The starting design is a 122-residue nanobody (VHH) directed at a bacterial DUF1048 domain-containing protein. How it sits is uncertain, because the prediction settles on no reliable placement against the target. All structures and outcomes described here are computed, and none has been measured in an experiment.

Target sequence: MSDIEEYGFISKLIGPKKRWRAYKARVQQLPENYRTAVEAVERYMMHFVPTDNDNDASRFEDLADLFEQAAADGTPIREIVGENPVEFVEAFVQNYTEGGYVPARARKRLTDDIERAAG

Starting nanobody: EVQLVESGGGLVQPGGSLTLSCAASGSINGFLAMAWYRQAPGKKRELVAGISITGRTDYMDSVKGRFTISRDNAKNSVYLQMNSLRAEDTAVYYCAAGLPTIVSDEEKYKYWGQGTLVTVSS

Predicted starting complex, target first:
């Protein structure tokens, strides 16, 4: 088996898990309130179906980029997310995902979690 | 550190059209907003149009109905379509990106391009 084929096979099976683990490690480095907000947004985002494997990973990587910059700048969580967290997250994911059904309880949980994280 | 590069400026007659492009070196979803500003000689830099991460747009009054801002996340780019150009639109146009919660909050745009000149002259 050539090195190119073995490397390609490993990338297909391990790549998404590696990107996910890297994303989670970035989230763990955030200040507690920003980490709580990202985790709430992440949980809500799981209701949507990414259009491909790259969009599956990049939506989370881009979320981390946004919150890392905001934390470094001292931007309050309410100013990142706005008054309607559901609207924010659904607009954020529309460029990575197709359709999705989100139960009322999940929408309320996101709103409540962001209110708590913003504080 | 994201770099922004504007293009599409040039000389155009009154009533003409131009499309400005702003290409970012990284993902534009890492910003709360992107915007176009302009500065004519001897004047303060002013917001022309902005677009938030959620797709909400805002325009200065004098360009409403003539200019359209849009974003293409796949290309990490923002565009300004300028129609019905007037002499008073002559300026250097700058692309900006940052974390403003109000699109017009200029101090919250941390990243700026070098600008592209638009001249509207007969």
């Amino acid at each position: 088996m050539s090195d190119i084929e073995e490397y390609g096979f490993i990338s297909k099976l391990i790549g998404p898990k590696k990107r996910w683990r890297a994303y989670k490690a970035r989230v763990q480095q955030l200040p507690e309130n920003y980490r709580t907000a990202v985790e709430a947004v992440e949980r809500y985002m799981m209701h949507f179906v990414p259009t491909d494997n790259d969009n599956d990973a990049s939506r989370f990587e881009d979320l981390a980029d946004l919150f890392e910059q905001a934390a470094a700048d001292g931007t309050p969580i309410r100013e990142i997310v706005g008054e309607n967290p559901v609207e924010f997250v659904e607009a954020f994911v529309q460029n990575y995902t197709e359709g999705g059904y989100v139960p009322a309880r999940a929408r309320k949980r996101l709103t409540d979690d962001i209110e708590r994280a913003a504080g | 550190e994201v770099q922004l590069v504007e293009s599409g400026g040039g000389l155009v007659q009154p009533g003409g059209s131009l499309t400005l492009s702003c290409a970012a070196s990284g993902s534009i979803n890492g910003f709360l907003a992107m915007a176009w500003y302009r500065q004519a000689p001897g004047k303060k830099r002013e917001l022309v149009a902005g677009i938030s991460i959620t797709g909400r747009t805002d325009y200065m009054d004098s360009v409403k109905g003539r200019f359209t801002i849009s974003r293409d996340n796949a290309k990490n780019s923002v565009y300004l379509q300028m129609n019905s150009l007037r002499a008073e639109d002559t300026a250097v146009y700058y692309c900006a990106a940052g974390l403003p919660t109000i699109v017009s909050d200029e101090e919250k745009y941390k990243y700026w391009g070098q600008g592209t000149l638009v001249t509207v002259s007969s």

Residues are numbered sequentially along each chain, without an antibody numbering scheme. Each mutant is made from the current lead, the best design up to that point, and is compared with it.

## Mutant 1: position 29

The substitution is N to L at position 29, in CDR1, and the mutant is predicted to bind worse. Leucine replaces a polar amide with a hydrophobic group of similar size. Neither version has a reliable placement, so contacts cannot explain the difference. The starting design remains the current lead.

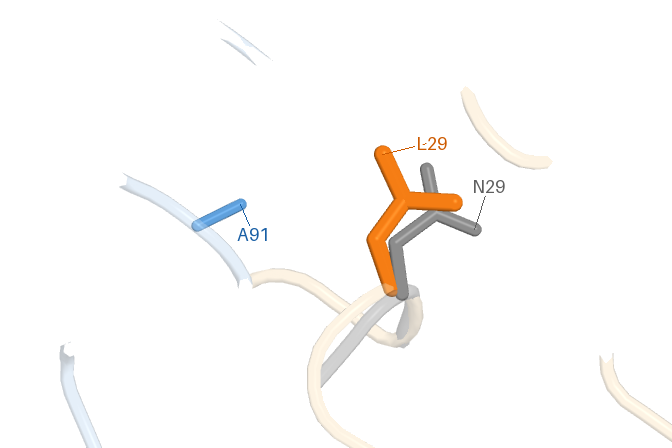
N to L at position 29 near target A91, with the old binder laid onto the new pose, the old side chain in gray, the new one in orange and the target residue in blue. Dashes in these pictures mark polar contacts in a single prediction; the text follows the consensus of the predictions, so the two can differ.

## Mutant 2: position 100

With P to S at position 100, in CDR3, computed binding goes up sharply. The nanobody now has a well-defined pose, in which its S100 forms a hydrogen bond to target E79.

Proline restricts the backbone and cannot donate a hydrogen bond. Serine brings both a backbone NH and a small hydroxyl, good partners for a carboxylate. The gain may come from the new bond, from a freer loop, or from both. This mutant becomes the current lead.

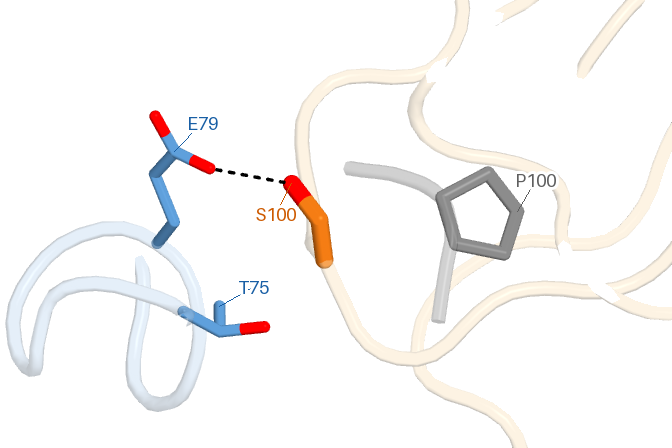
P to S at position 100, shown with target T75 and E79.

## Mutant 3: positions 32 and 101

This mutant combines L to P at position 32, in CDR1, with T to V at position 101, in CDR3. It is superior by the score.

Binder L32 rests against target L66, I80 and F88, a hydrophobic patch, and the more compact proline keeps L66 and I80. At binder position 101, valine preserves the backbone-to-backbone hydrogen bond and the packing with target E79, and adds contact with G82. Lacking a hydroxyl, it loses threonine's side-chain bond to the E79 backbone.

Elsewhere, binder I28 gains packing against target D65 and L66, and binder S100 against E79, while binder L99 loses a backbone hydrogen bond to target T75. This comparison alone cannot assign credit to either substitution. Both pass into the current lead.

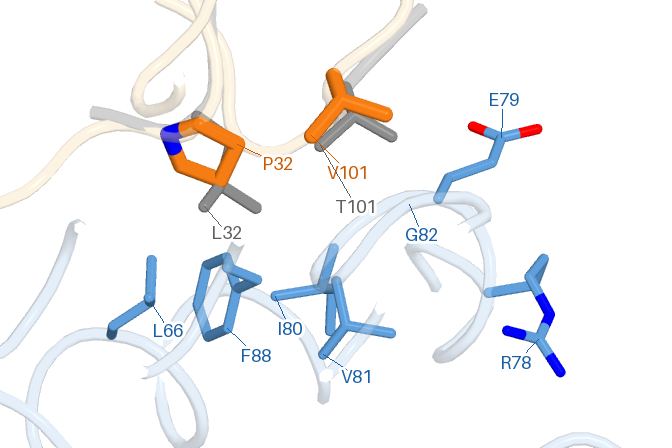
L to P at position 32 and T to V at position 101, with target L66, F88 and the stretch from R78 to G82.

## Mutant 4: positions 54 and 111

T to V at position 54, in CDR2, is paired with Y to N at position 111, in CDR3, and computed binding goes down. Binder T54 lies against target E87, whereas V54 finds no lasting partner. Binder Y111 grazes target Q69 and D73, and N111 grazes N95 instead.

The pose shifts, and binder I28 comes away from target D65, L66 and Q69. That lost packing plausibly contributes, although either substitution could be its cause. Neither is kept.

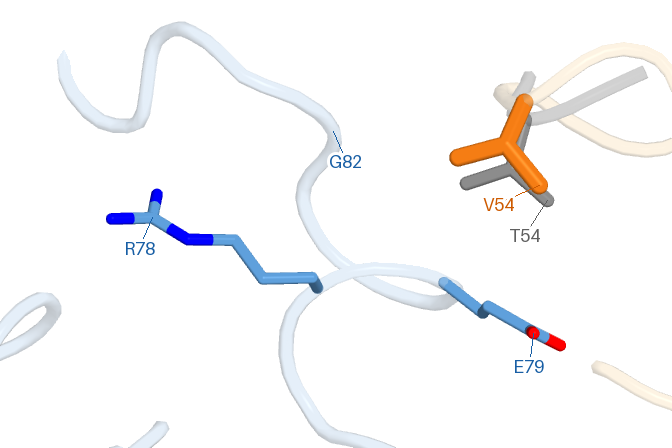
T to V at position 54, with the old binder laid onto the new pose and target R78, E79 and G82 drawn.

## Mutant 5: position 99

Changing L to K at position 99, in CDR3, gives a mutant predicted to bind far worse. In the current lead, the leucine nestles against Q69, A70 and D73 on a target helix. With lysine, the nanobody can no longer be placed reliably.

A positive charge near target D73 might look attractive, but a nearby acid does not guarantee a salt bridge. The site probably favors branched, nonpolar packing, and partly burying a charge is costly. L99 stays.

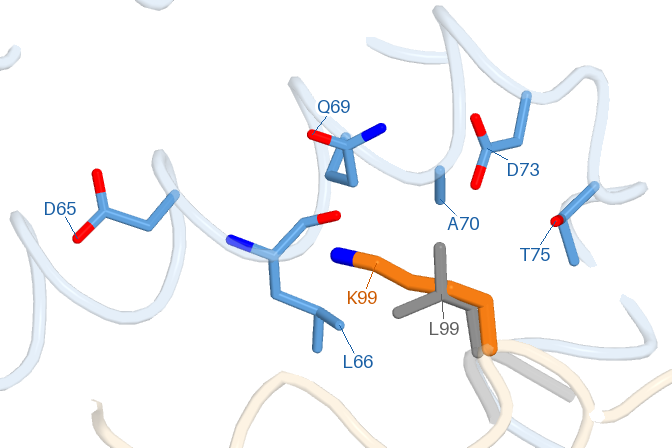
L to K at position 99, with the mutant laid onto the earlier pose near target residues including Q69, A70 and D73.

## Mutant 6: positions 28 and 56

Here I to V at position 28, in CDR1, accompanies R to Y at position 56, in CDR2. The result is far inferior by the score.

Binder I28 fits against target D65, L66 and Q69, while binder R56 only brushes target E87. The mutant has no dependable pose. Valine removes a carbon from a packing side chain, and tyrosine removes a positive charge near an acid. Either could matter, and both are discarded.

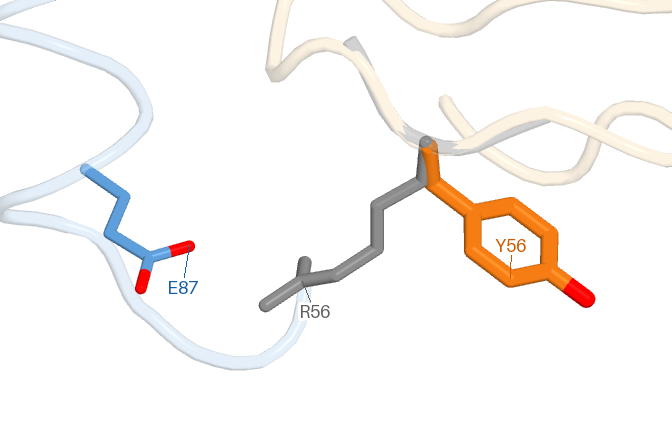
R to Y at position 56 beside target E87, with the mutant laid onto the earlier pose.

## Mutant 7: positions 100 and 108

Both substitutions fall in CDR3: S to Y at position 100 and K to Y at position 108. Computed binding drops steeply.

The original residues converge on target E79, S100 through a hydrogen bond and packing, and K108 through a salt bridge. With the tyrosines, the placement becomes uncertain. Crowding at 100 and loss of charge at 108 are both reasonable explanations, but they cannot be separated here. The current lead is unchanged.

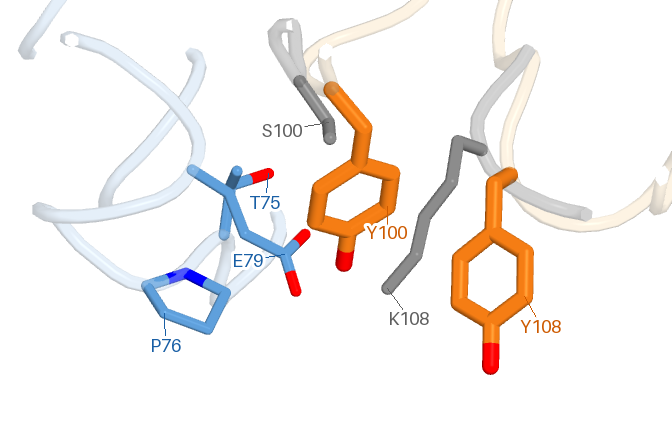
S to Y at position 100 and K to Y at position 108, laid onto the earlier pose with target T75, P76 and E79.

## Mutant 8: position 29

N to S at position 29, in CDR1, leaves the design far inferior by the score. Binder N29 leans on target D62. The shorter serine holds no consistent contact, and the nanobody adopts a different pose. So small a local loss does not readily explain so large a change. N29 is retained.

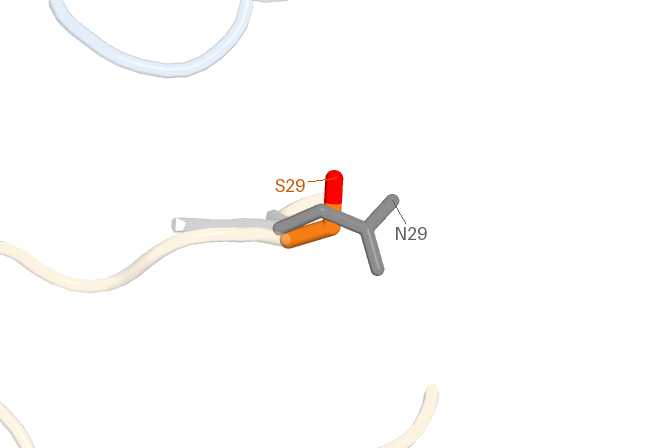
N to S at position 29, with the old binder laid onto the new pose and no target residue close enough to draw.

## Mutant 9: position 111

After Y to P at position 111, in CDR3, the nanobody is predicted to bind much worse. The tyrosine makes only glancing contact with target Q69 and D73, and proline makes no steady contact at all.

The larger changes appear in CDR1. Binder I28 loses its packing against target D65, L66 and Q69, while binder N29 gains hydrogen bonds to target N95 and Y96 and rests against Y96. Proline may distort the base of CDR3 and so alter how the other loops meet the target. The substitution is dropped.

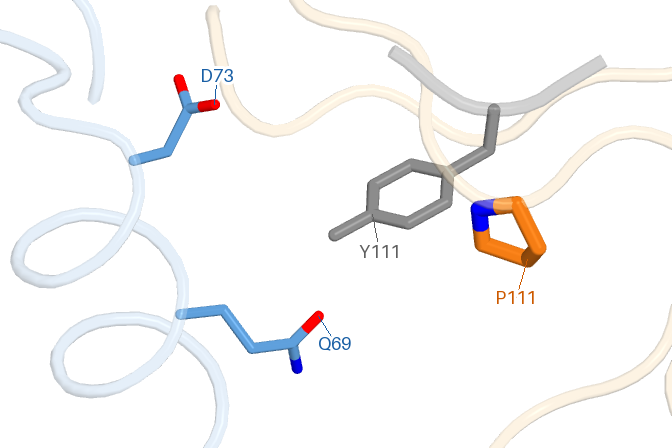
Y to P at position 111, shown with target Q69 and D73.

## Mutant 10: position 101

V to T at position 101 restores the starting residue in CDR3, and computed binding goes up. The backbone-to-backbone hydrogen bond with target E79 and the contact with G82 persist. Packing against E79 gives way to a side-chain hydrogen bond to its backbone. Valine and threonine have nearly the same shape, so the hydroxyl is the likely advantage.

This mutant becomes the current lead. It differs from mutant 2 only by P32 and ranks above it, which isolates that proline as a favorable substitution.

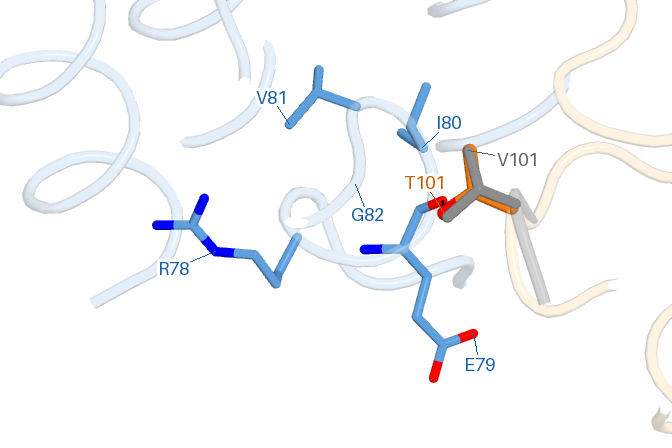
V to T at position 101, alongside target residues R78 to G82.

## Mutant 11: position 27

With S to D at position 27, in CDR1, computed binding is essentially unchanged. Both side chains merely skim target D65. An acid beside another acid could be repelled, but this position seems too peripheral for that to matter. The current lead keeps S27.

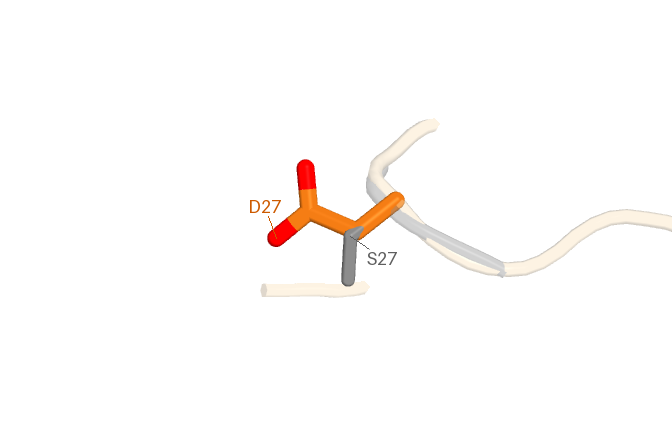
S to D at position 27, with no target residue near enough to be drawn.

## Mutant 12: position 101

The mutant carrying T to N at position 101, in CDR3, is predicted to bind about as well as the current lead. Asparagine keeps the backbone pairing with target E79 and the contact with G82, while its side chain bonds to the backbone of I80 in place of E79.

Together with the valine result, this suggests that the position favors a small polar side chain able to reach the target backbone. With no clear gain, T101 stays.

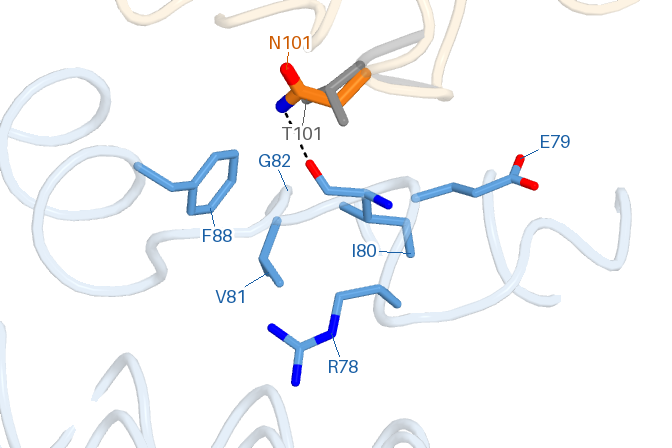
T to N at position 101, with target residues R78 to G82 and F88.

## Mutant 13: position 28

I to N at position 28, in CDR1, sends computed binding far down. Isoleucine's packing against target D65, L66 and Q69 is replaced by a hydrogen bond to Q69. Binder N29 leaves target D62 and bonds to Y96. Binder K110 also gains a salt bridge to target D73, and binder Y111 a hydrogen bond to target Q69.

These polar contacts apparently fail to repay the lost packing. Exposed polar groups already bond well with water, so pairing them often gains less than burying a hydrophobic surface. I28 is kept.

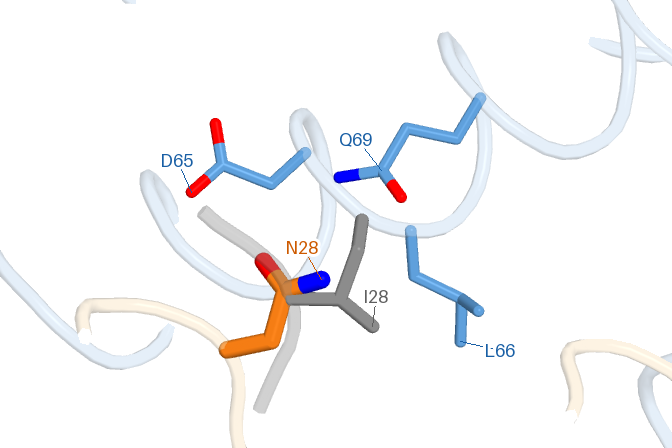
I to N at position 28, shown with target D65, L66 and Q69.

## Mutant 14: position 29

N to S at position 29 returns, now on a current lead carrying T101, and it is about level by the score. Asparagine's packing against target D62 becomes faint serine contact with D62, F92 and Y96.

The same substitution is heavily penalized in mutant 8, which differs only in having V101. Perhaps T101 steadies the pose enough to tolerate the change, though variability in the prediction is also possible. N29 remains.

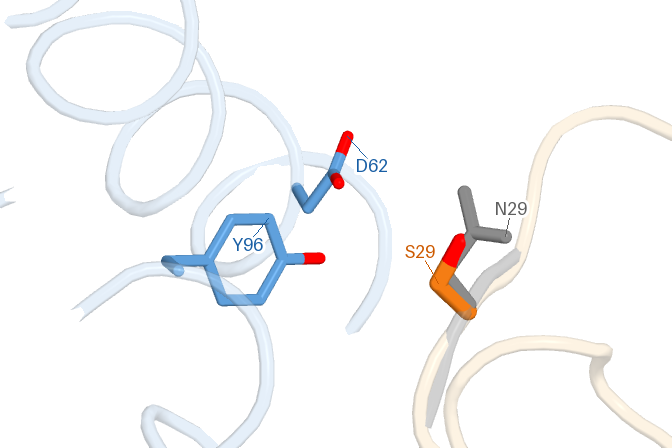
N to S at position 29, shown with target D62 and Y96.

## Mutant 15: position 32

The substitution P to R at position 32, in CDR1, yields a design predicted to bind far worse. Proline sits against target L66 and I80, and with arginine no trustworthy pose emerges. A long, charged side chain probably suits this hydrophobic patch poorly, whereas nonpolar leucine and proline are both accommodated. P32 stays.

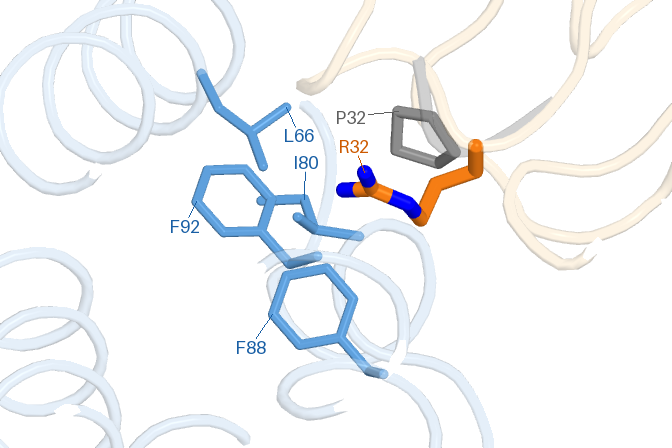
P to R at position 32, laid onto the earlier pose with target L66, I80, F88 and F92.

## The final design and what the target favors

The best design overall is mutant 10, which is far superior to the start by the score and has a confidently predicted interface. It carries L to P at position 32 and P to S at position 100.

Final nanobody: EVQLVESGGGLVQPGGSLTLSCAASGSINGFPAMAWYRQAPGKKRELVAGISITGRTDYMDSVKGRFTISRDNAKNSVYLQMNSLRAEDTAVYYCAAGLSTIVSDEEKYKYWGQGTLVTVSS

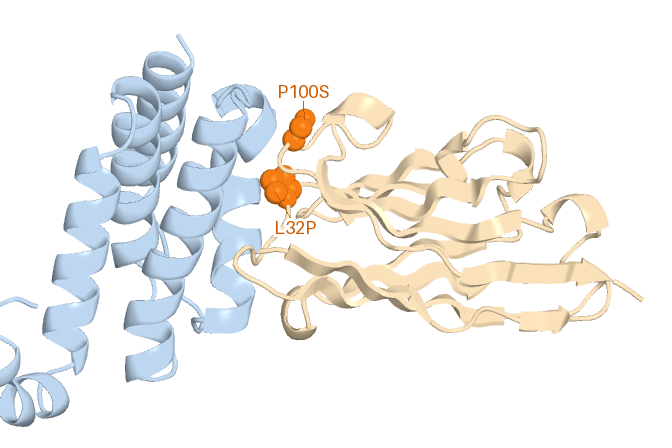
The whole final complex, with the target in pale blue, the binder in pale orange and the side chains that differ from the start as orange spheres.

The predictions favor nonpolar packing against the target's helices. Binder I28 covers target D65, L66 and Q69, binder P32 meets L66 and I80, and binder L99 meets Q69 and A70. Further packing comes from binder N29 on target D62, T54 on E87, I53 on F88 and F92, I102 on E79, and framework A74 on N95, although the last three positions are never varied.

They also favor polar partners around target E79: a small hydrogen-bond donor at binder position 100, a lysine salt bridge from 108, and threonine or asparagine at 101 to bond with the target backbone. The contribution of K108 is not tested on its own.

Predicted binding suffers with a positive charge at binder position 32 or 99, asparagine at 28, proline at 100 or 111, and tyrosines at 100 and 108 together. Position 27 tolerates aspartate, while serine at 29 depends on the rest of the design. Above all, the predictions favor keeping both the hydrophobic packing and the bonds to target E79 over trading either for polar contacts elsewhere.